# Substitutions in a nanobody against a Bacteroidales thioredoxin

The starting design was a nanobody modelled against thioredoxin from Bacteroidales, which it met mainly through its CDR2 and CDR3 loops.

Target sequence: MPVIHLSEKEFSEKVVNIETISSQWKYKGDKPALIDFFATWCGPCKALSPILEELAEEYKDRIYIYKIDVDKEEKLSEIFGIRTVPTLLFSPLKGDPYMTSGVIPKHELKKKIEEILLK

Starting design: ELQLVESGGGLVQAGGSLTVSCAASGRTLSKYVMGWSRQAPGKERELVAGIITEEFALYADSVKGRFTISRDNAKNTLYLQMNSLKPEDTAMYYCAAQDLFIWSFSDLDRYDYWGQGTQVTVSG

Structure prediction before any mutation:
């Protein structure tokens, strides 16, 4: 699966309903998701992008990889308290999401995918 | 340095309600992921609620629908409203904070700042 860009509406359809998020994280997808909050002006985000494309191919059929442009999706940025980019959100099939900011090496990102999304 | 002081604990009857508060000083709450944890006698500490923004809060299954976490940034105070209290909610309740830049919602080891706790006892 390719890396898919999400609007606010698509996020509510594919990930969680943002109108009810304050009650419960109820992930809607049939596979775990990795979500990248990015900005087009962000150098580290540009460095992360090809890594996400590699991982999307490597983990195809097991996870979804989404991207959200923080400048286009200001409501999502406010809801999740995005102060820095890139910020990664990990949404397992069940349980709480995990968020971390900054660029990490590909091998550390794979470890988090395995530990948070695929366990 | 961020300092956290809880208050509002006490004795309450089963089915009753109680609000506990956490006053913060030294730093503003808005730059932290805040949470409430509890520790019952003989049990390990567990996270019961956490808040990133007023629109993004999460709860342990054991308290969902009964507890509400909120914060008042003007008063620099975190709250936990506890309704429909049960004897198994009896515990020392702790306020905690972690930095927004590197955080995990449910991982207690990521919370760097802790209060001393306030006791909630539910009888009957």
């Amino acid at each position: 699966m390719p890396v898919i860009h999400l609007s606010e509406k698509e996020f509510s359809e594919k990930v969680v309903n943002i109108e009810t998020i304050s009650s419960q994280w109820k992930y809607k997808g049939d596979k775990p998701a990795l979500i990248d909050f990015f900005a087009t002006w962000c150098g580290p985000c540009k460095a992360l992008s090809p890594i996400l494309e590699e991982l999307a191919e490597e983990y195809k059929d097991r996870i979804y990889i989404y991207k959200i442009d923080v400048d286009k999706e200001e409501k999502l940025s406010e809801i999740f308290g995005i102060r820095t980019v890139p910020t990664l959100l990990f949404s397992p099939l069940k349980g709480d999401p995990y968020m971390t900011s900054g660029v990490i090496p590909k091998h550390e990102l794979k470890k988090k995918i395995e530990e948070i999304l695929l366990k | 340095e961020l300092q956290l002081v809880e208050s509002g604990g006490g004795l309450v009857q089963a089915g009753g309600s109680l609000t506990v508060s956490c006053a913060a000083s030294g730093r503003t709450l808005s730059k932290y992921v805040m949470g409430w944890s509890r520790q019952a006698p003989g049990k390990e500490r567990e996270l019961v609620a956490g808040i990133i923004t007023e629109e993004f809060a999460l709860y342990a299954d054991s308290v969902k629908g009964r507890f509400t976490i909120s914060r008042d940034n003007a008063k620099n105070t975190l709250y936990l409203q506890m309704n429909s209290l049960k004897p198994e909610d009896t515990a020392m309740y702790y306020c905690a904070a972690q930095d927004l830049f590197i955080w995990s919602f449910s991982d207690l080891d990521r919370y760097d700042y802790w209060g001393q706790g306030t006791q909630v006892t539910v009888s009957g």

Residues are numbered sequentially along each chain, not by an antibody scheme. In CDR2, F56 lay against target I21, W25, I79 and F80, flanked by binder T53, E55 and L58. In CDR3, F101 formed a backbone hydrogen bond with target S101, and S104 rested on target Y98.

All structures and outcomes here were computed from models of the interface, not measured. Each candidate carried one binder substitution and was compared with the reference, the best design up to that point.

## T53→L

With T53→L in CDR2, computed binding went down sharply. Threonine had lain against target I79 and hydrogen-bonded to its backbone. Leucine is larger and lacks the hydroxyl for that bond, though the candidate could not be placed reliably enough to confirm a cause.

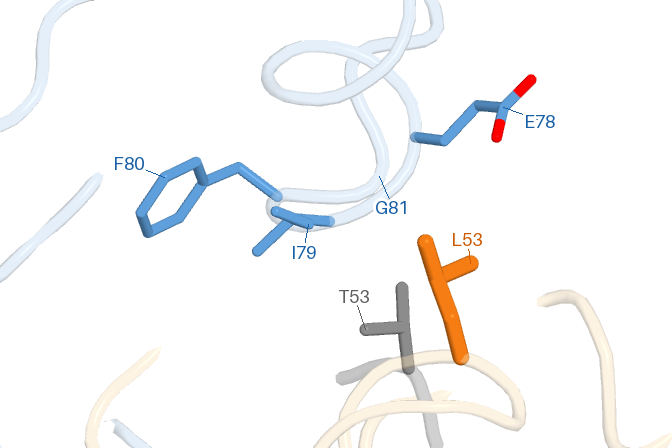
T53→L, with the old side chain in gray, the new one in orange and target E78, I79, F80 and G81 in blue. Only one of the repeated predictions is pictured each time, with dashes for its possible hydrogen bonds; a bond that most other predictions lack is treated as absent in the text.

## S104→R

Predicted affinity rose greatly with S104→R in CDR3, and this candidate became the reference. Arginine kept serine's contact with target Y98 and added a hydrogen bond to the backbone of target D96, probably thanks to its longer reach. Nearby, binder F101 and W103 gained packing against target S101 and P97, respectively.

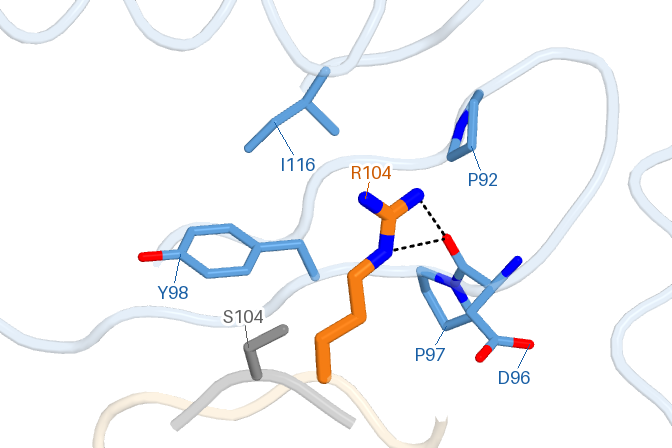
S104→R beside target D96, P97 and Y98.

## F105→R

F105→R in CDR3 was predicted to be very damaging. Phenylalanine had rested against target D96, which arginine only grazed despite its opposite charge. Binder F101 also lost its backbone bond and packing with target S101, suggesting a disturbance along the loop.

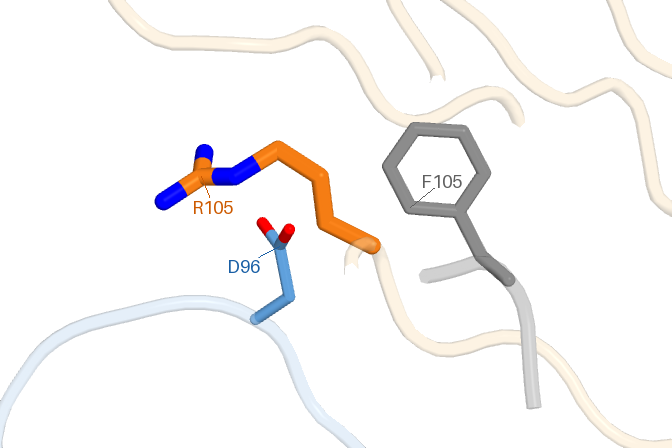
F105→R near target D96, with the old binder laid onto the new pose.

## R110→Q

The candidate with R110→Q in CDR3 was predicted to bind worse. Arginine had only brushed target Y98, and glutamine made no lasting contact. CDR2 gained some contacts, but binder F101 lost its hold on target S101, so the cost may have been indirect.

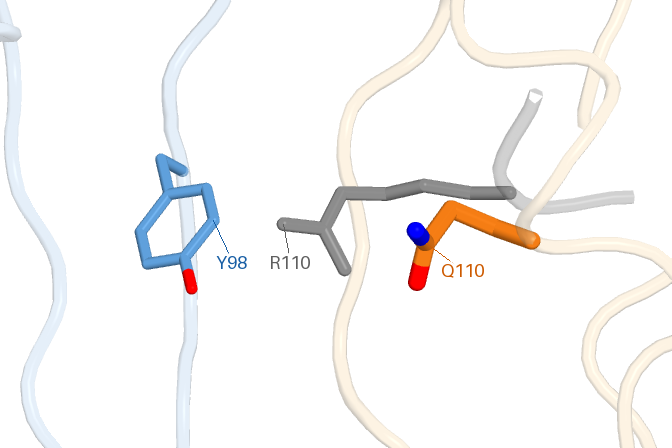
R110→Q near target Y98.

## L58→D

L58→D in CDR2 made predicted affinity fall steeply. Leucine had packed against target Q24 and W25, whereas the candidate had no dependable pose. A short, charged side chain was probably a poor partner for the tryptophan ring.

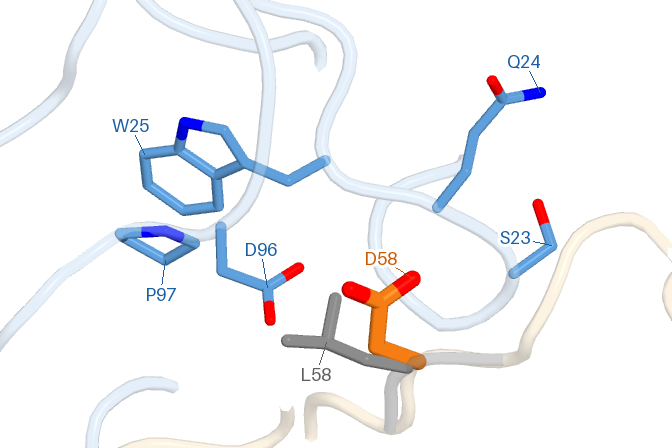
L58→D laid onto the earlier design's pose, near target Q24, W25 and D96.

## R110→Y

Computed binding went down with R110→Y. Tyrosine packed against target Y98 more fully than arginine had, but binder R104 lost its bond to the backbone of target D96, and binder Y59 left target S23. Those losses may have outweighed the local gain.

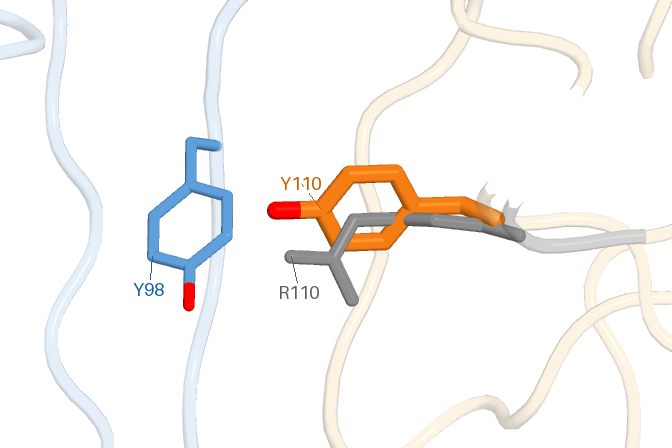
R110→Y beside target Y98.

## T53→Y

T53→Y was predicted to be severely harmful. Threonine's packing and hydrogen bond at target I79 gave way to a complex that could not be modelled with confidence. Together with the leucine result, this suggested that the site suited a small side chain with a hydroxyl close to the backbone.

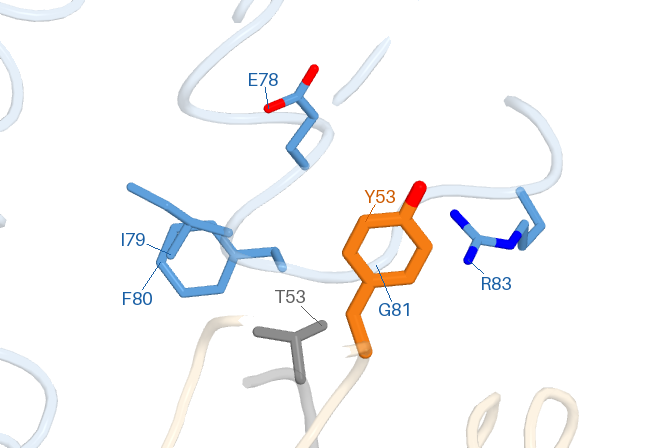
T53→Y beside target I79, F80, G81 and R83.

## S106→L

Predicted affinity fell far below the reference with S106→L in CDR3. Serine had hydrogen-bonded to target D96 through its backbone and its side chain. No reliable pose emerged for leucine, which presumably put nonpolar bulk where the aspartate favored a hydroxyl.

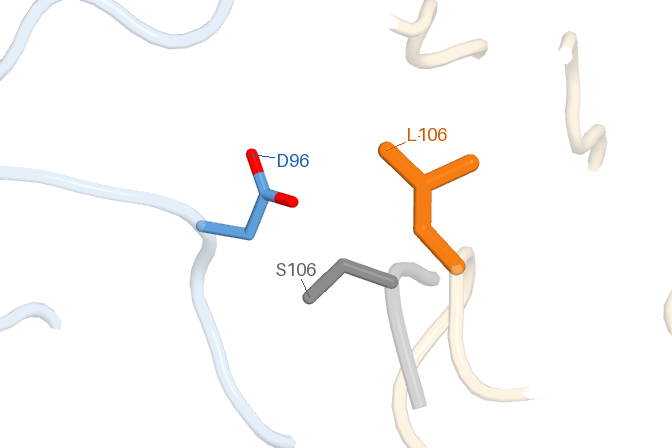
S106→L beside target D96.

## R110→I

R110→I was predicted to be harmful. Arginine's faint touch on target Y98 was not replaced by any steady contact. Farther away, binder S30 lost its bond to target R83, and binder L58 traded target Q24 and W25 for D96 and P97. The local contacts did not explain these shifts.

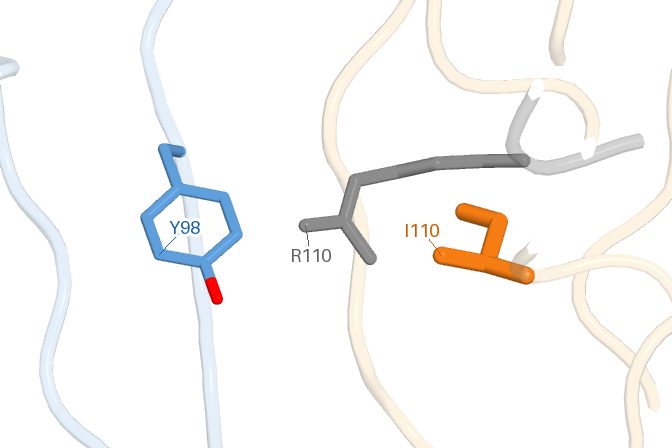
R110→I near target Y98.

## I102→S

Computed binding went up with I102→S in CDR3, and the substitution was carried forward alongside S104→R. Isoleucine had packed against target Y98 and T100; serine stayed against the threonine and hydrogen-bonded to the tyrosine. Target D96 also gained a salt bridge with binder R104 and a bond to the backbone of binder F105, as though the smaller residue let the loop settle.

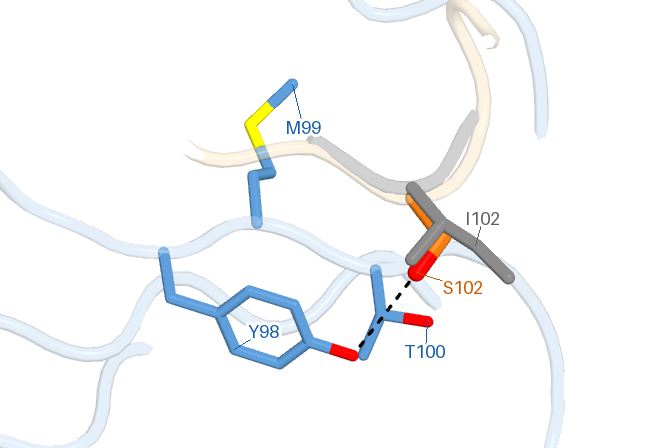
I102→S beside target Y98, M99 and T100.

## F105→I

F105→I was predicted to be advantageous and joined the reference. Isoleucine kept the backbone hydrogen bond to target D96, while binder K64 lost contact with target Q24. The contacts therefore offered no clear reason for the gain.

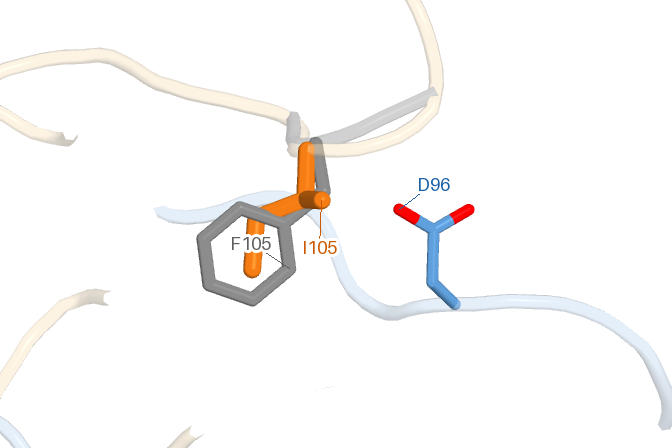
F105→I beside target D96.

## R110→V

The R110→V candidate was predicted to bind much worse. In this reference, arginine packed against target Y98, which valine may have been too short to reach. The candidate's placement was too uncertain to tell.

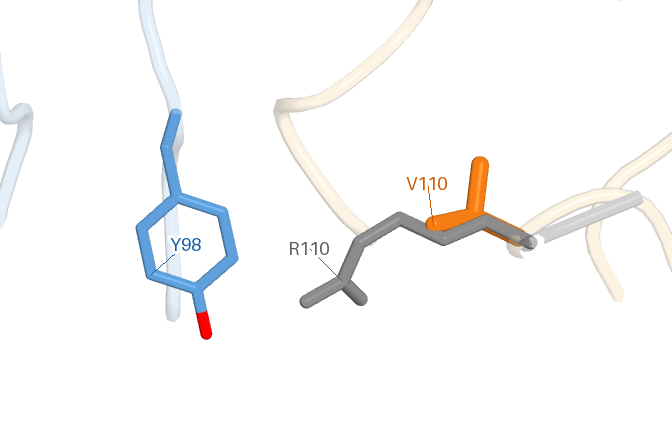
R110→V laid onto the earlier design's pose, near target Y98.

## R104→F

With R104→F, computed binding dropped a long way. Phenylalanine lay against target D96, P97 and Y98 but could not reproduce arginine's salt bridge or hydrogen bond with the aspartate. The backbones of binder I105 and S106 also lost their bonds to target D96. Added packing seemed a poor exchange for this polar network.

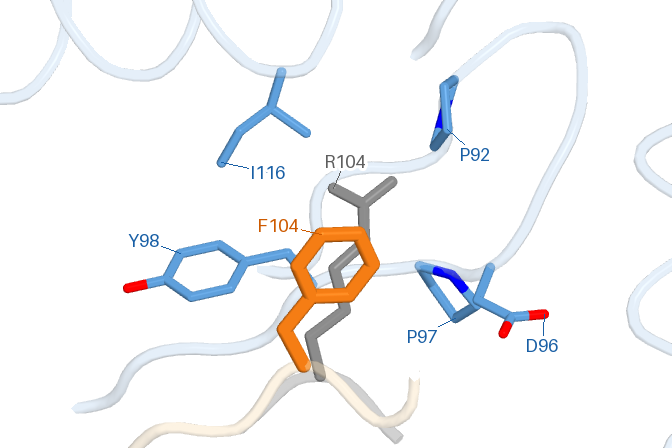
R104→F beside target D96, P97 and Y98.

## W103→M

W103→M in CDR3 was predicted to be highly damaging. Tryptophan had packed against target M99 while their backbones hydrogen-bonded, and the candidate yielded no trustworthy pose. Methionine has the same backbone groups, so the broad, rigid ring may have been what steadied the pairing.

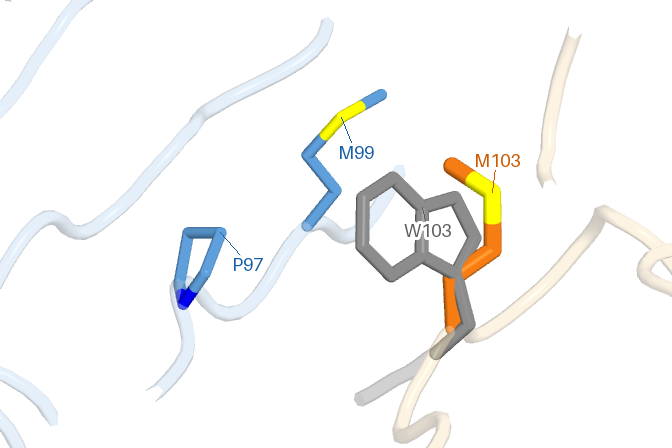
W103→M beside target P97 and M99.

## E55→L

E55→L in CDR2 was predicted to be tolerated, with about the same result as the reference, and was not carried forward. Leucine kept glutamate's contact with target I79 and added one with target E78. Neither the charge nor the extra packing appeared to matter much.

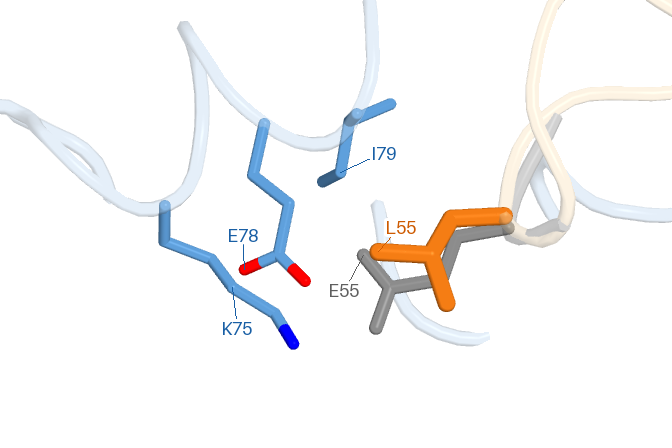
E55→L near target K75, E78 and I79.

## R104→Y

Predicted affinity fell with R104→Y. Like phenylalanine, tyrosine packed along target D96, P97 and Y98, while arginine's polar contacts and the backbone bonds from binder I105 and S106 to target D96 disappeared. A new bond between binder S102 and target T100 may have softened the loss.

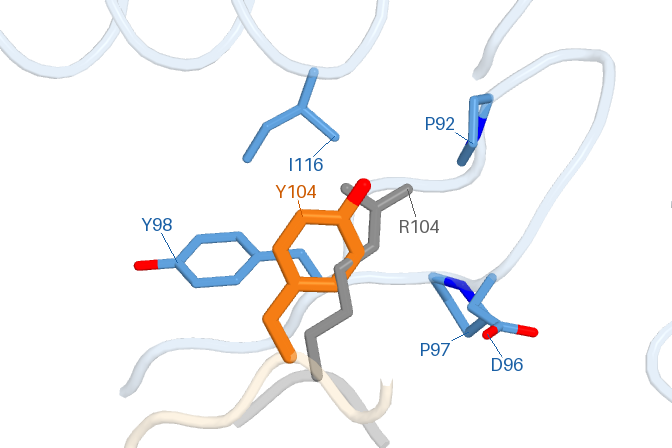
R104→Y beside target D96, P97 and Y98.

## L100→D

L100→D in CDR3 sent computed binding sharply down. Leucine had leaned on target R83, but aspartate formed no stable contact, even with that positive charge. Binder F101 parted from target S101, and binder S102 lost its bond to target Y98, suggesting that leucine had helped seat the loop.

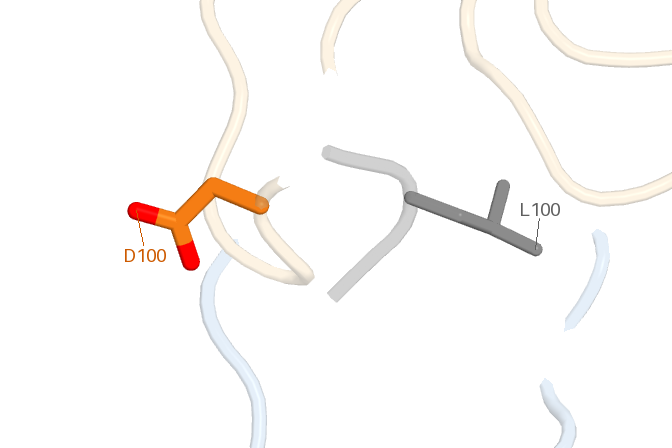
L100→D with the old binder laid onto the new pose and no target residue close enough to be drawn.

## F56→L

F56→L in CDR2 left predicted affinity essentially unchanged, and the reference kept phenylalanine. Leucine no longer reached target I79 but still packed against target I21, W25 and F80, which was apparently enough cover for this hydrophobic patch.

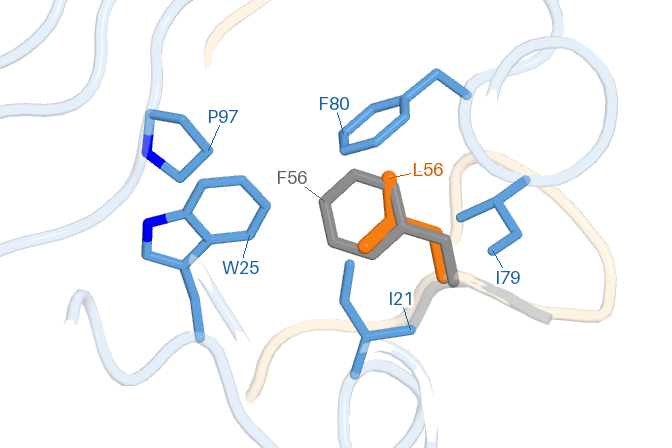
F56→L among target I21, W25, I79, F80 and P97.

## S104→R, I102→S and F105→I together

The best design carried these three CDR3 substitutions. It was predicted to bind far better than the start, and its interface was modelled with confidence.

Final design: ELQLVESGGGLVQAGGSLTVSCAASGRTLSKYVMGWSRQAPGKERELVAGIITEEFALYADSVKGRFTISRDNAKNTLYLQMNSLKPEDTAMYYCAAQDLFSWRISDLDRYDYWGQGTQVTVSG

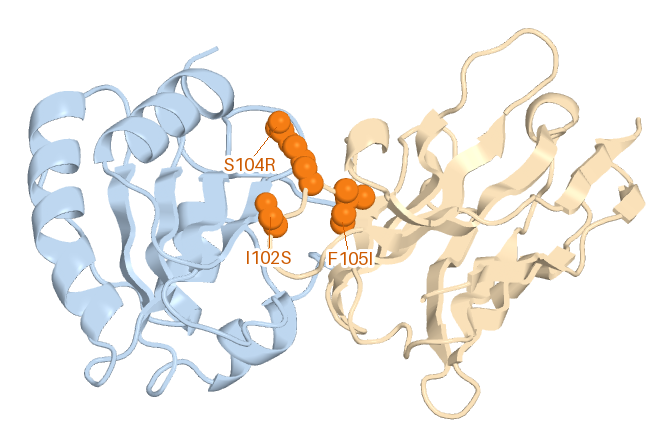
The whole final complex, with the target in pale blue, the binder in pale orange and the side chains of binder S102, R104 and I105 as orange spheres.

## What the target favored

The predictions favored a CDR3 that paired its backbone with the target strand at M99 and S101 and surrounded target D96 with polar partners. On the binder, that meant arginine at 104 and small, hydroxyl-bearing serines at 102 and 106, supported by packing from L100 and W103. Isoleucine was the best residue tried at 105, and arginine outperformed every replacement at 110, although the contacts explained neither preference fully.

In CDR2, the predictions favored a compact hydrogen-bonding threonine at 53 and hydrophobic side chains at 56 and 58, against the patch around target W25. Leucine was tolerated at binder positions 55 and 56. The changes to avoid were larger side chains at 53 or 106, aspartate at 58 or 100, methionine at 103, aromatic rings at 104 and arginine at 105. Neither an opposite charge nearby nor extra packing raised predicted affinity when the CDR3 hydrogen bonds were disrupted along the way.